# Shaping an antibody against ribosomal protein uL23

The binder covers a surface of strands, helices and loops where hydrophobic side chains lie beside aspartates and exposed backbone. It belongs to large ribosomal subunit protein uL23 from Planctomycetota.

Target: MRDPRQIVLRPLLNEKGELLKQRVRAYPFEVAVSATKIEIRNAIEQIFDNVKVVAVRTMMRKGKMRRLRYKTGRTRHWKRALVFLSPDSTIDM

Starting antibody Fv: VH: EVQLVESGGGLVQPGGSLRLSCAASGFILFYRRIHWVRQAPGKGLEWVASISHFLDDIYYADSVKGRFTISADTSKNTAYLQMNSLRAEDTAVYYCARNTSSGSYGALDYWGQGTLVTVSS VL: DIQMTQSPSSLSASVGDRVTITCRASQSIGNDLAWYQQKPGKAPKLLIYSASSLQSGVPSRFSGSRSGTDFTLTISSLQPEDFATYYCQQSDSFPLTFGQGTKVEIK

The predicted pose of the binder on its target:
């Protein structure tokens, strides 16, 4: 089983703090392009206490142009995951 | 077994600096928010600072802003508190504590044993 | 900043007593309230989170409740190991803030 740090990369926030206050059924993350739904489920349940994942949906997204310090480059395509939790589960960070 | 172990406390003169460490084991620090909380001798608890690498955010109490810097080295699974321009009122036991991932925001489910910082002439 | 006012600041009780400690928030914090127990020379220990949820490993004689901005920690039958200082803490917003503490002493 891969290290969760190689699978779940960052939370995706539509607005500041939205994920932290999200008590709904779906939580969006950026995940490794190579990550399977099973790997994402296992990683999330390992990372967060008392969490049960009922479904994972994944989709590929187009990379973006960005500037970091004195460099310009295109980010690679990335994978988004929607992680659906059981009604009794939440993620609070 | 989740553990947090603070180190780096000691005696320092006013205006001095000190760096505290919080070594974490039994969980991946990258995903979990860490707080520093202090307790002056015979006094109550005061929250000091918080970091989450996963959320890419940091917060400070007003009493320490500009003087203290919280950071983490996720490769070492360790958080740090750099304390500069120390004052007598910074004298306290300093705890690091882990944010729970269940329940509402900011409850602290595991604490270290603390490290004493004494700021005195 | 959200101020947390605990009462009483101290109390004396006997083994077997029902003990109630109150914490009031200066503004609405929903259920974002935790309770801690601290014994001399030790780190605080989480008892209750989300106002009423019992932390794993904490005896069921501890319970928490909420009425608006007033929060209550109850120990249904005080045991010898429960003599300690108790703190509430709001977790609604930064800065996180603690009540001043309630010392529970043997009568």
């Amino acid at each position: 089983m891969r290290d969760p740090r190689q699978i779940v990369l960052r939370p995706l926030l539509n607005e500041k703090g939205e994920l932290l206050k999200q008590r709904v059924r779906a939580y969006p993350f950026e995940v490794a392009v190579s990550a399977t739904k099973i790997e994402i489920r296992n990683a999330i349940e390992q990372i967060f206490d008392n969490v049960k994942v009922v479904a994972v949906r994944t989709m590929m997204r187009k990379g973006k142009m960005r500037r970091l310090r004195y460099k310009t480059g295109r980010t690679r395509h990335w994978k988004r995951a929607l992680v659906f939790l059981s009604p009794d589960s939440t993620i609070d960070m | 077994e989740v553990q947090l172990v603070e180190s780096g406390g000691g005696l320092v003169q006013p205006g001095g600096s000190l760096r505290l460490s919080c070594a974490a084991s039994g969980f991946i620090l990258f995903y979990r928010r860490i707080h520093w909380v202090r307790q002056a001798p015979g006094k109550g608890l005061e929250w000091v600072a918080s970091i989450s690498h996963f959320l890419d955010d940091i917060y400070y109490a007003d009493s320490v802003k500009g003087r203290f810097t919280i950071s983490a080295d996720t490769s070492k699974n360790t958080a740090y508190l750099q304390m500069n321009s120390l004052r007598a009122e910074d004298t306290a036991v300093y705890y690091c504590a882990r944010n729970t991932s269940s329940g509402s925001y900011g409850a602290l489910d595991y604490w270290g044993q603390g490290t004493l910082v004494t700021v005195s002439s | 900043d959200i101020q947390m006012t605990q009462s009483p600041s101290s109390l004396s009780a006997s083994v077997g007593d029902r003990v109630t400690i109150t914490c009031r928030a200066s503004q609405s914090i929903g259920n974002d309230l935790a309770w801690y127990q601290q014994k001399p020379g030790k780190a605080p220990k989480l008892l209750i989170y989300s106002a009423s949820s019992l932390q794993s490993g904490v005896p069921s004689r501890f319970s928490g409740s909420r009425s608006g901005t007033d929060f209550t920690l109850t120990i249904s039958s005080l045991q010898p190991e429960d003599f300690a200082t108790y703190y509430c803490q709001q977790s609604d917003s930064f800065p996180l803030t603690f009540g001043q503490g309630t010392k529970v002493e043997i009568k």

Every structure and verdict on binding here is computed, not measured. H: and L: mark the binder's heavy and light chains, while target residues have no prefix. Numbering is sequential along each chain.

Initially, H:I28, H:Y31, H:F54 and H:L55 pack against the target, H:R32 and H:R98 form salt bridges with D49, and the CDR-H3 backbone hydrogen-bonds to D92. Each trial makes swaps in the working design, the best so far.

## Trial 1

Is H:F30->Y + H:F54->W + H:Y105->R predicted to make binding stronger, weaker or no different?

Result: Weaker.

H:Y30 gains a hydrogen bond to the L9 backbone, and H:R105 keeps the backbone bond to D92. H:W54 reaches F48 but gives up V8 and M93, while H:L55 and H:S101 also lose contacts. The larger ring may fit this hydrophobic patch poorly.

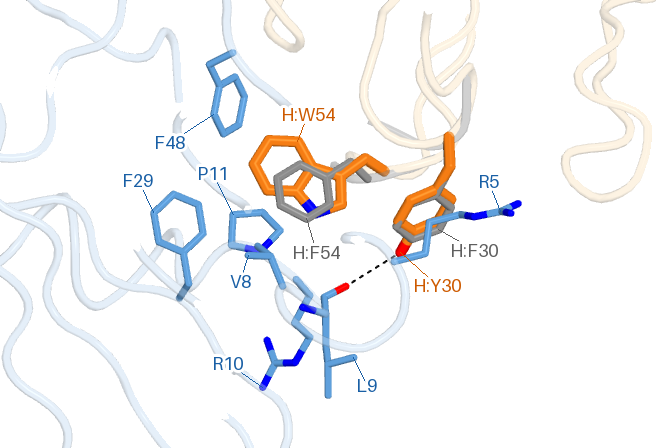
H:F54->W and H:F30->Y, old side chains gray and new orange, with target residues including L9, F29 and F48 in blue. In every panel, a dashed line is a polar contact in that particular model; the text goes by what most predictions agree on, which may be fewer bonds.

## Trial 2

Which predicted tag fits H:H53->L + H:T100->S + L:F94->Y: better, worse or tie?

Result: Far worse.

The model cannot place this variant reliably. H:T100 only grazed D92 and the other two had no stable contact, so the contacts do not explain the loss.

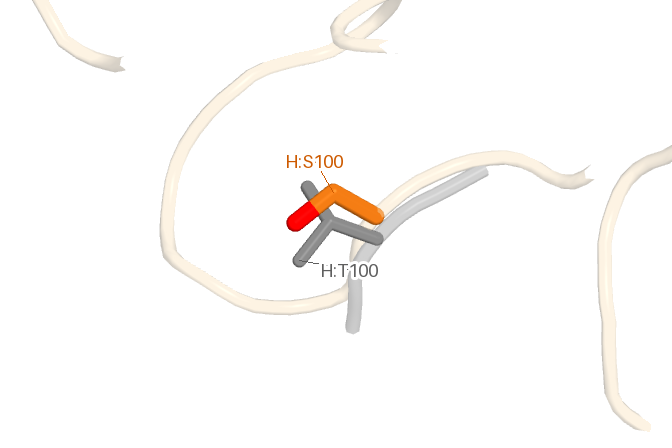
H:T100->S, with no target residue near enough to draw.

## Trial 3

Is H:R98->T + H:Y105->W + L:D32->E bad news for predicted binding?

Result: Yes, it suffers badly.

No dependable complex emerges. Threonine cannot replace the salt bridge from H:R98 to D49, a plausible cause, though the other swaps may contribute.

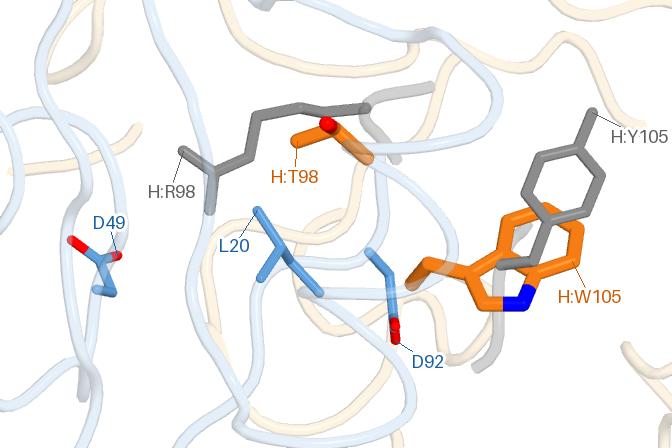
H:Y105->W and H:R98->T with L20, D49 and D92.

## Trial 4

Where does the prediction sort H:N99->R + H:S101->N: stronger binder, weaker binder or no change?

Result: Stronger binder. Both swaps join the working design.

In CDR-H3, H:N99 had no lasting contact, whereas H:R99 forms a salt bridge with D92 and bonds to the M93 backbone. H:N101 keeps serine's contacts with F48, D49 and D92 and adds hydrogen bonds to T90. Either the complementary charge or the longer polar side chain could be helping.

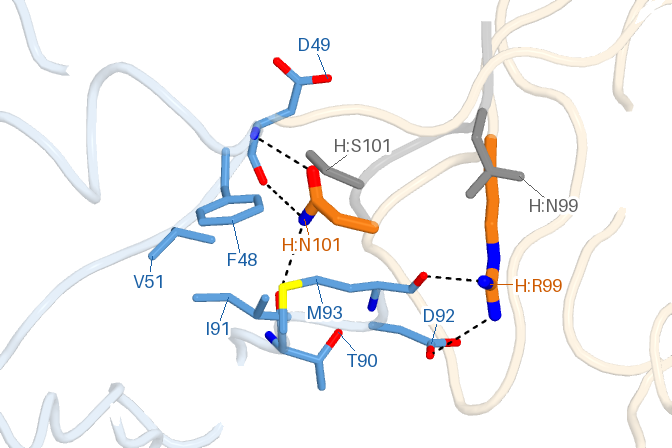
H:N99->R and H:S101->N with F48, D49, T90, D92 and M93.

## Trial 5

Is H:L55->G + H:N101->P modelled as better, worse or a tie?

Result: Far worse.

The binding arrangement becomes uncertain. Glycine removes the CDR-H2 side chain lying against L13 and M93, while proline lacks asparagine's amide and backbone NH, probably disrupting CDR-H3's hydrogen bonds.

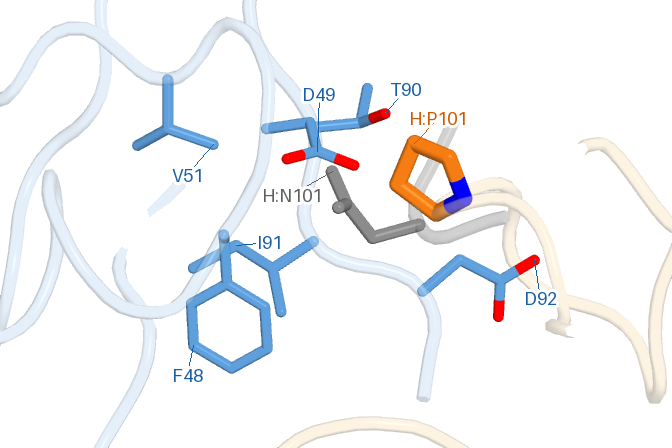
H:N101->P, overlaid on the earlier pose, with F48, D49, T90 and D92.

## Trial 6

Does H:Y31->F spell trouble for computed binding?

Result: No, it improves. The swap is kept.

This CDR-H1 ring still rests against P4, R5, V8 and I47, although tyrosine's hydrogen bonds to the target backbone are gone. Perhaps those bonds did not repay the cost of burying a hydroxyl.

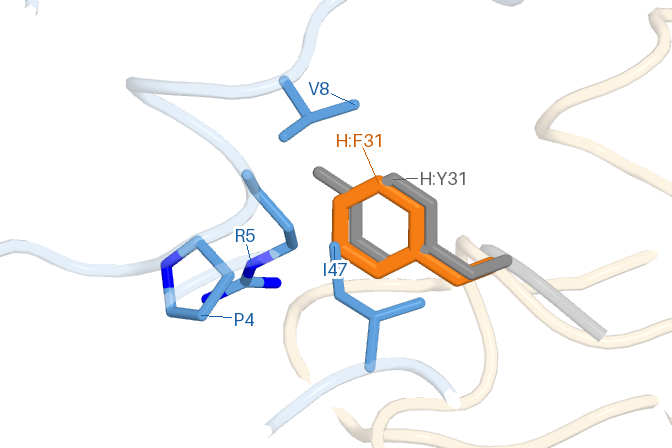
H:Y31->F with P4, R5, V8 and I47.

## Trial 7

Should we expect stronger, weaker or unchanged binding from H:D109->H?

Result: Much weaker, by prediction.

H:D109 sat near the like-charged D49, so replacing it might seem helpful. Yet histidine finds no stable contact, and H:N101 loses its backbone bond with D92 while gaining packing against D49. The aspartate may support the shape of CDR-H3.

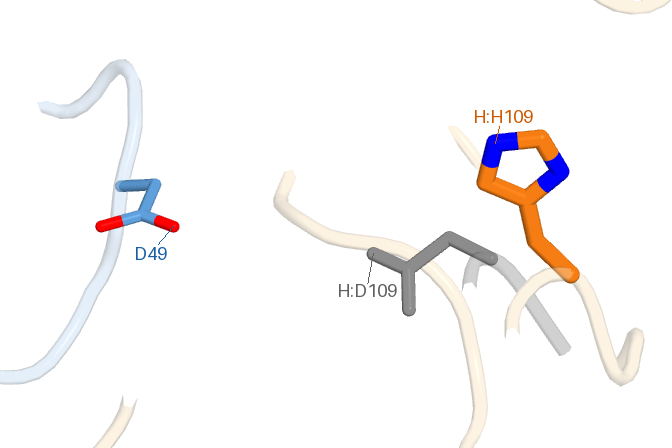
H:D109->H with D49.

## Trial 8

How does the model tag H:I28->S: better, worse or tie?

Result: Far worse.

In CDR-H1, H:I28 lay against P4 and R5. With small, polar serine there is no convincing placement, suggesting that this hydrophobic contact is an anchor.

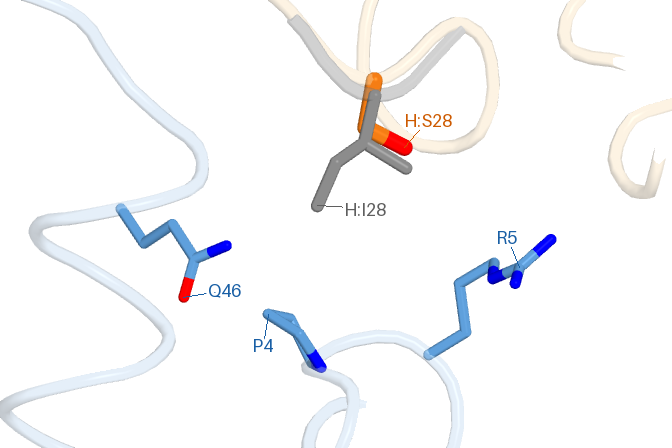
H:I28->S, overlaid on the earlier pose, with P4, R5 and Q46.

## Trial 9

Does H:R99->N + H:N101->P hurt predicted binding?

Result: Yes, severely.

The swaps remove the arginine that met D92 and M93 and the asparagine that bonded to the D49 and T90 backbone. Either loss could explain why no reliable complex is found.

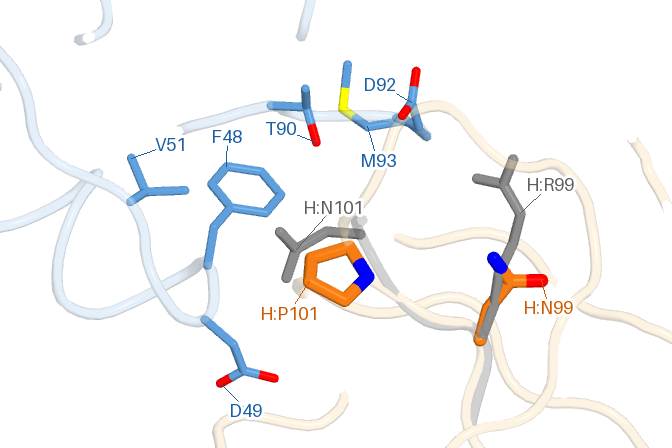
H:R99->N and H:N101->P, overlaid on the earlier pose, with D49, T90, D92 and M93.

## Trial 10

Which predicted bin takes H:N101->P + H:S102->T: stronger, weaker or no change?

Result: Much weaker.

Placement is again uncertain. H:S102 only brushed the target, making proline the likelier cause, although it has not been tested alone.

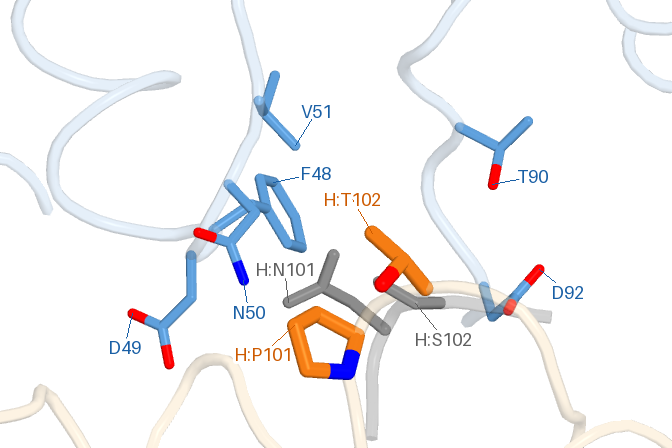
H:N101->P and H:S102->T with F48, D49, T90 and D92.

## Trial 11

Is the computed tag for H:I28->L + H:T100->L better, worse or tie?

Result: Far worse.

The model settles on no trustworthy arrangement. Leucine may fit P4 and R5 less well than isoleucine, or crowd CDR-H3 near D92.

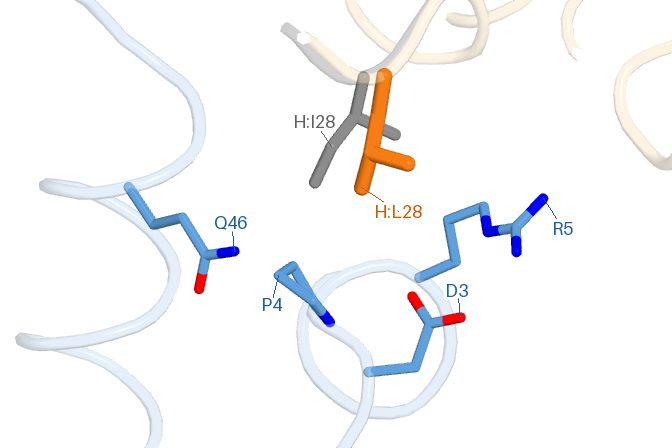
H:I28->L with D3, P4, R5 and Q46.

## Trial 12

Is H:I28->V + H:L55->P + H:G103->L bad news for modelled binding?

Result: Yes, it falls sharply.

H:L103 gains broad packing across P11, L13, F29, F48 and M93, and H:P55 trades M93 for P11 and L13. However, H:V28 merely skims R5, H:F31 leaves V8, and framework H:T74 loses its bond to R5. The new packing apparently cannot offset a loosened CDR-H1.

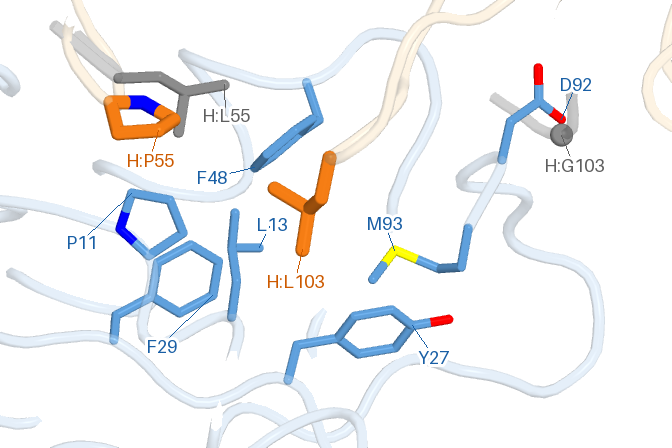
H:G103->L and H:L55->P, the old binder overlaid on the new pose, with P11, L13, F29, F48 and M93.

## Trial 13

Does H:L55->I + H:Y105->R + L:L96->Y sort as a stronger, weaker or unchanged binder?

Result: Predicted stronger. All three swaps carry forward.

H:I55 covers L13 as well as M93. H:R105 replaces tyrosine's packing against D92 with a backbone hydrogen bond, and H:S104 gains one too. L:Y96 makes no steady contact. Fuller hydrophobic coverage or a better-seated loop may help, but no single swap can be credited.

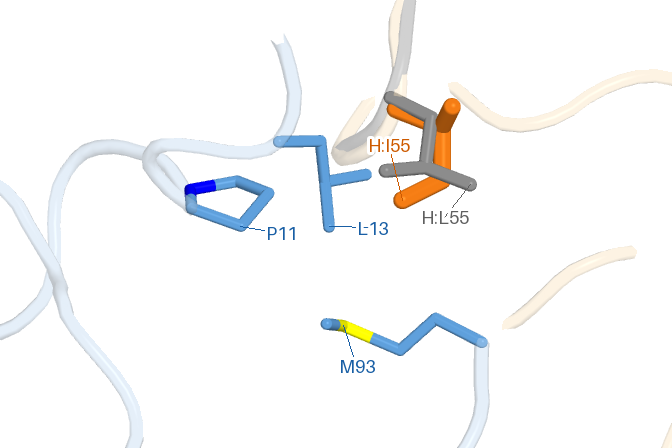
H:L55->I with P11, L13 and M93.

## Trial 14

Does H:S104->E come out better, worse or tied in the prediction?

Result: About tied. The working design keeps serine.

Glutamate only grazes T90 and D92, and the backbone bonds to D92 from H:S104 and H:G103 disappear. Those particular bonds seem dispensable.

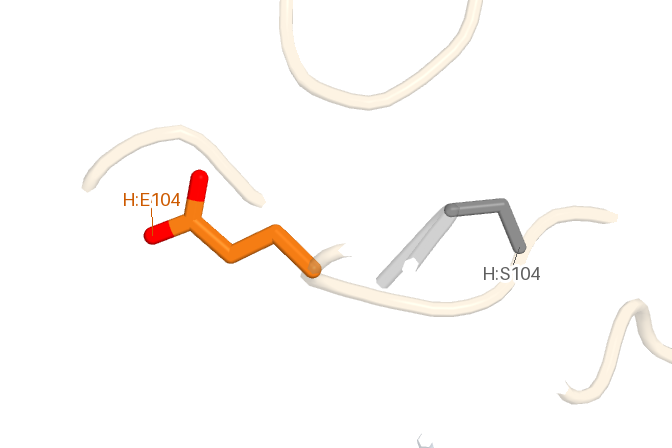
H:S104->E, the old binder overlaid on the new pose, with no target residue near enough to draw.

## Trial 15

Does H:R32->Y + H:I55->V harm expected binding?

Result: Yes, it suffers.

H:Y32 trades the D49 salt bridge for hydrogen bonds to D49 and the I47 backbone. The shorter H:V55 loses M93, and H:N101 loses its bond to D49. Both charge and reach may matter.

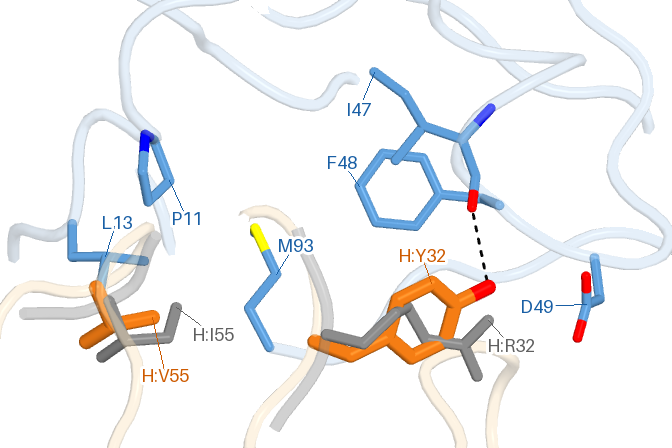
H:R32->Y and H:I55->V with L13, I47, D49 and M93.

## Trial 16

Is computed binding stronger, weaker or unchanged with H:I28->R + H:R99->W + H:G103->N?

Result: Much weaker.

No credible complex is modelled. The swaps put charge at the hydrophobic contact with P4 and R5, remove a salt bridge to D92 and replace a flexible glycine. Any could be responsible.

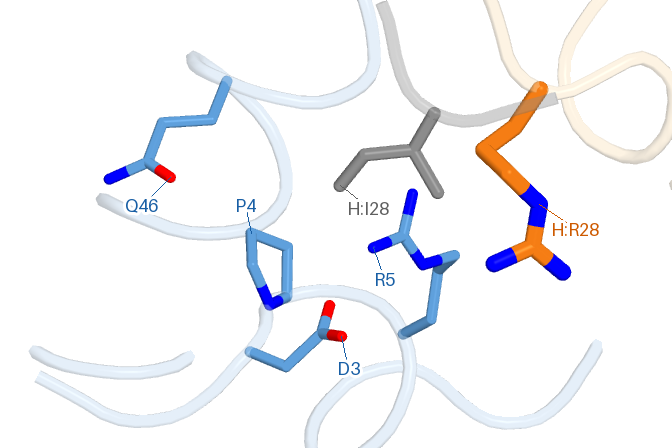
H:I28->R with D3, P4, R5 and Q46.

## Trial 17

Which tag does the prediction give H:N101->Y: better, worse or tie?

Result: Worse.

Tyrosine lies against F48, D92 and M93 but loses asparagine's hydrogen bonds to the I47, D49 and D92 backbone. H:R99 loses its salt bridge and H:S102 its hold on D49, suggesting that the ring disturbs the loop's polar network.

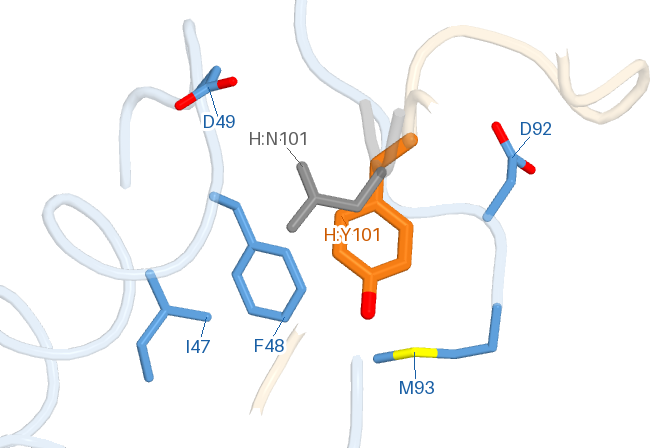
H:N101->Y with I47, F48, D49, D92 and M93.

## The final design

The best design comes from trial 13 and is predicted to bind far better than the start. It carries H:Y31->F + H:L55->I + H:N99->R + H:S101->N + H:Y105->R + L:L96->Y.

Final sequence: VH: EVQLVESGGGLVQPGGSLRLSCAASGFILFFRRIHWVRQAPGKGLEWVASISHFIDDIYYADSVKGRFTISADTSKNTAYLQMNSLRAEDTAVYYCARRTNSGSRGALDYWGQGTLVTVSS VL: DIQMTQSPSSLSASVGDRVTITCRASQSIGNDLAWYQQKPGKAPKLLIYSASSLQSGVPSRFSGSRSGTDFTLTISSLQPEDFATYYCQQSDSFPYTFGQGTKVEIK

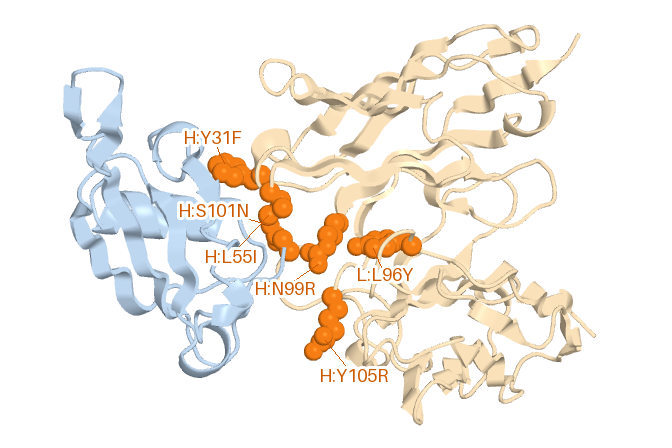
The final complex, with the target pale blue, the binder pale orange and side chains changed from the start as orange spheres.

## What this target wants

The predictions favor closely fitted hydrophobic side chains on two patches. H:I28 and H:F31 cover P4, R5, V8 and I47, with phenylalanine preferred to tyrosine. H:F54 and H:I55 cover the area around P11, L13, F29 and M93.

Around the aspartates, they favor positive charge and compact hydrogen-bonding groups: H:R32 and H:R98 at D49, H:R99 at D92, and H:N101 linking the backbone of both loops. Single swaps support H:I28, H:F31, H:N101 and H:D109, while the other preferences rest on combined swaps.

They argue against replacing H:I28, putting proline or tyrosine in place of H:N101, giving up the salt bridges, or changing H:D109 merely because it sits near a like charge.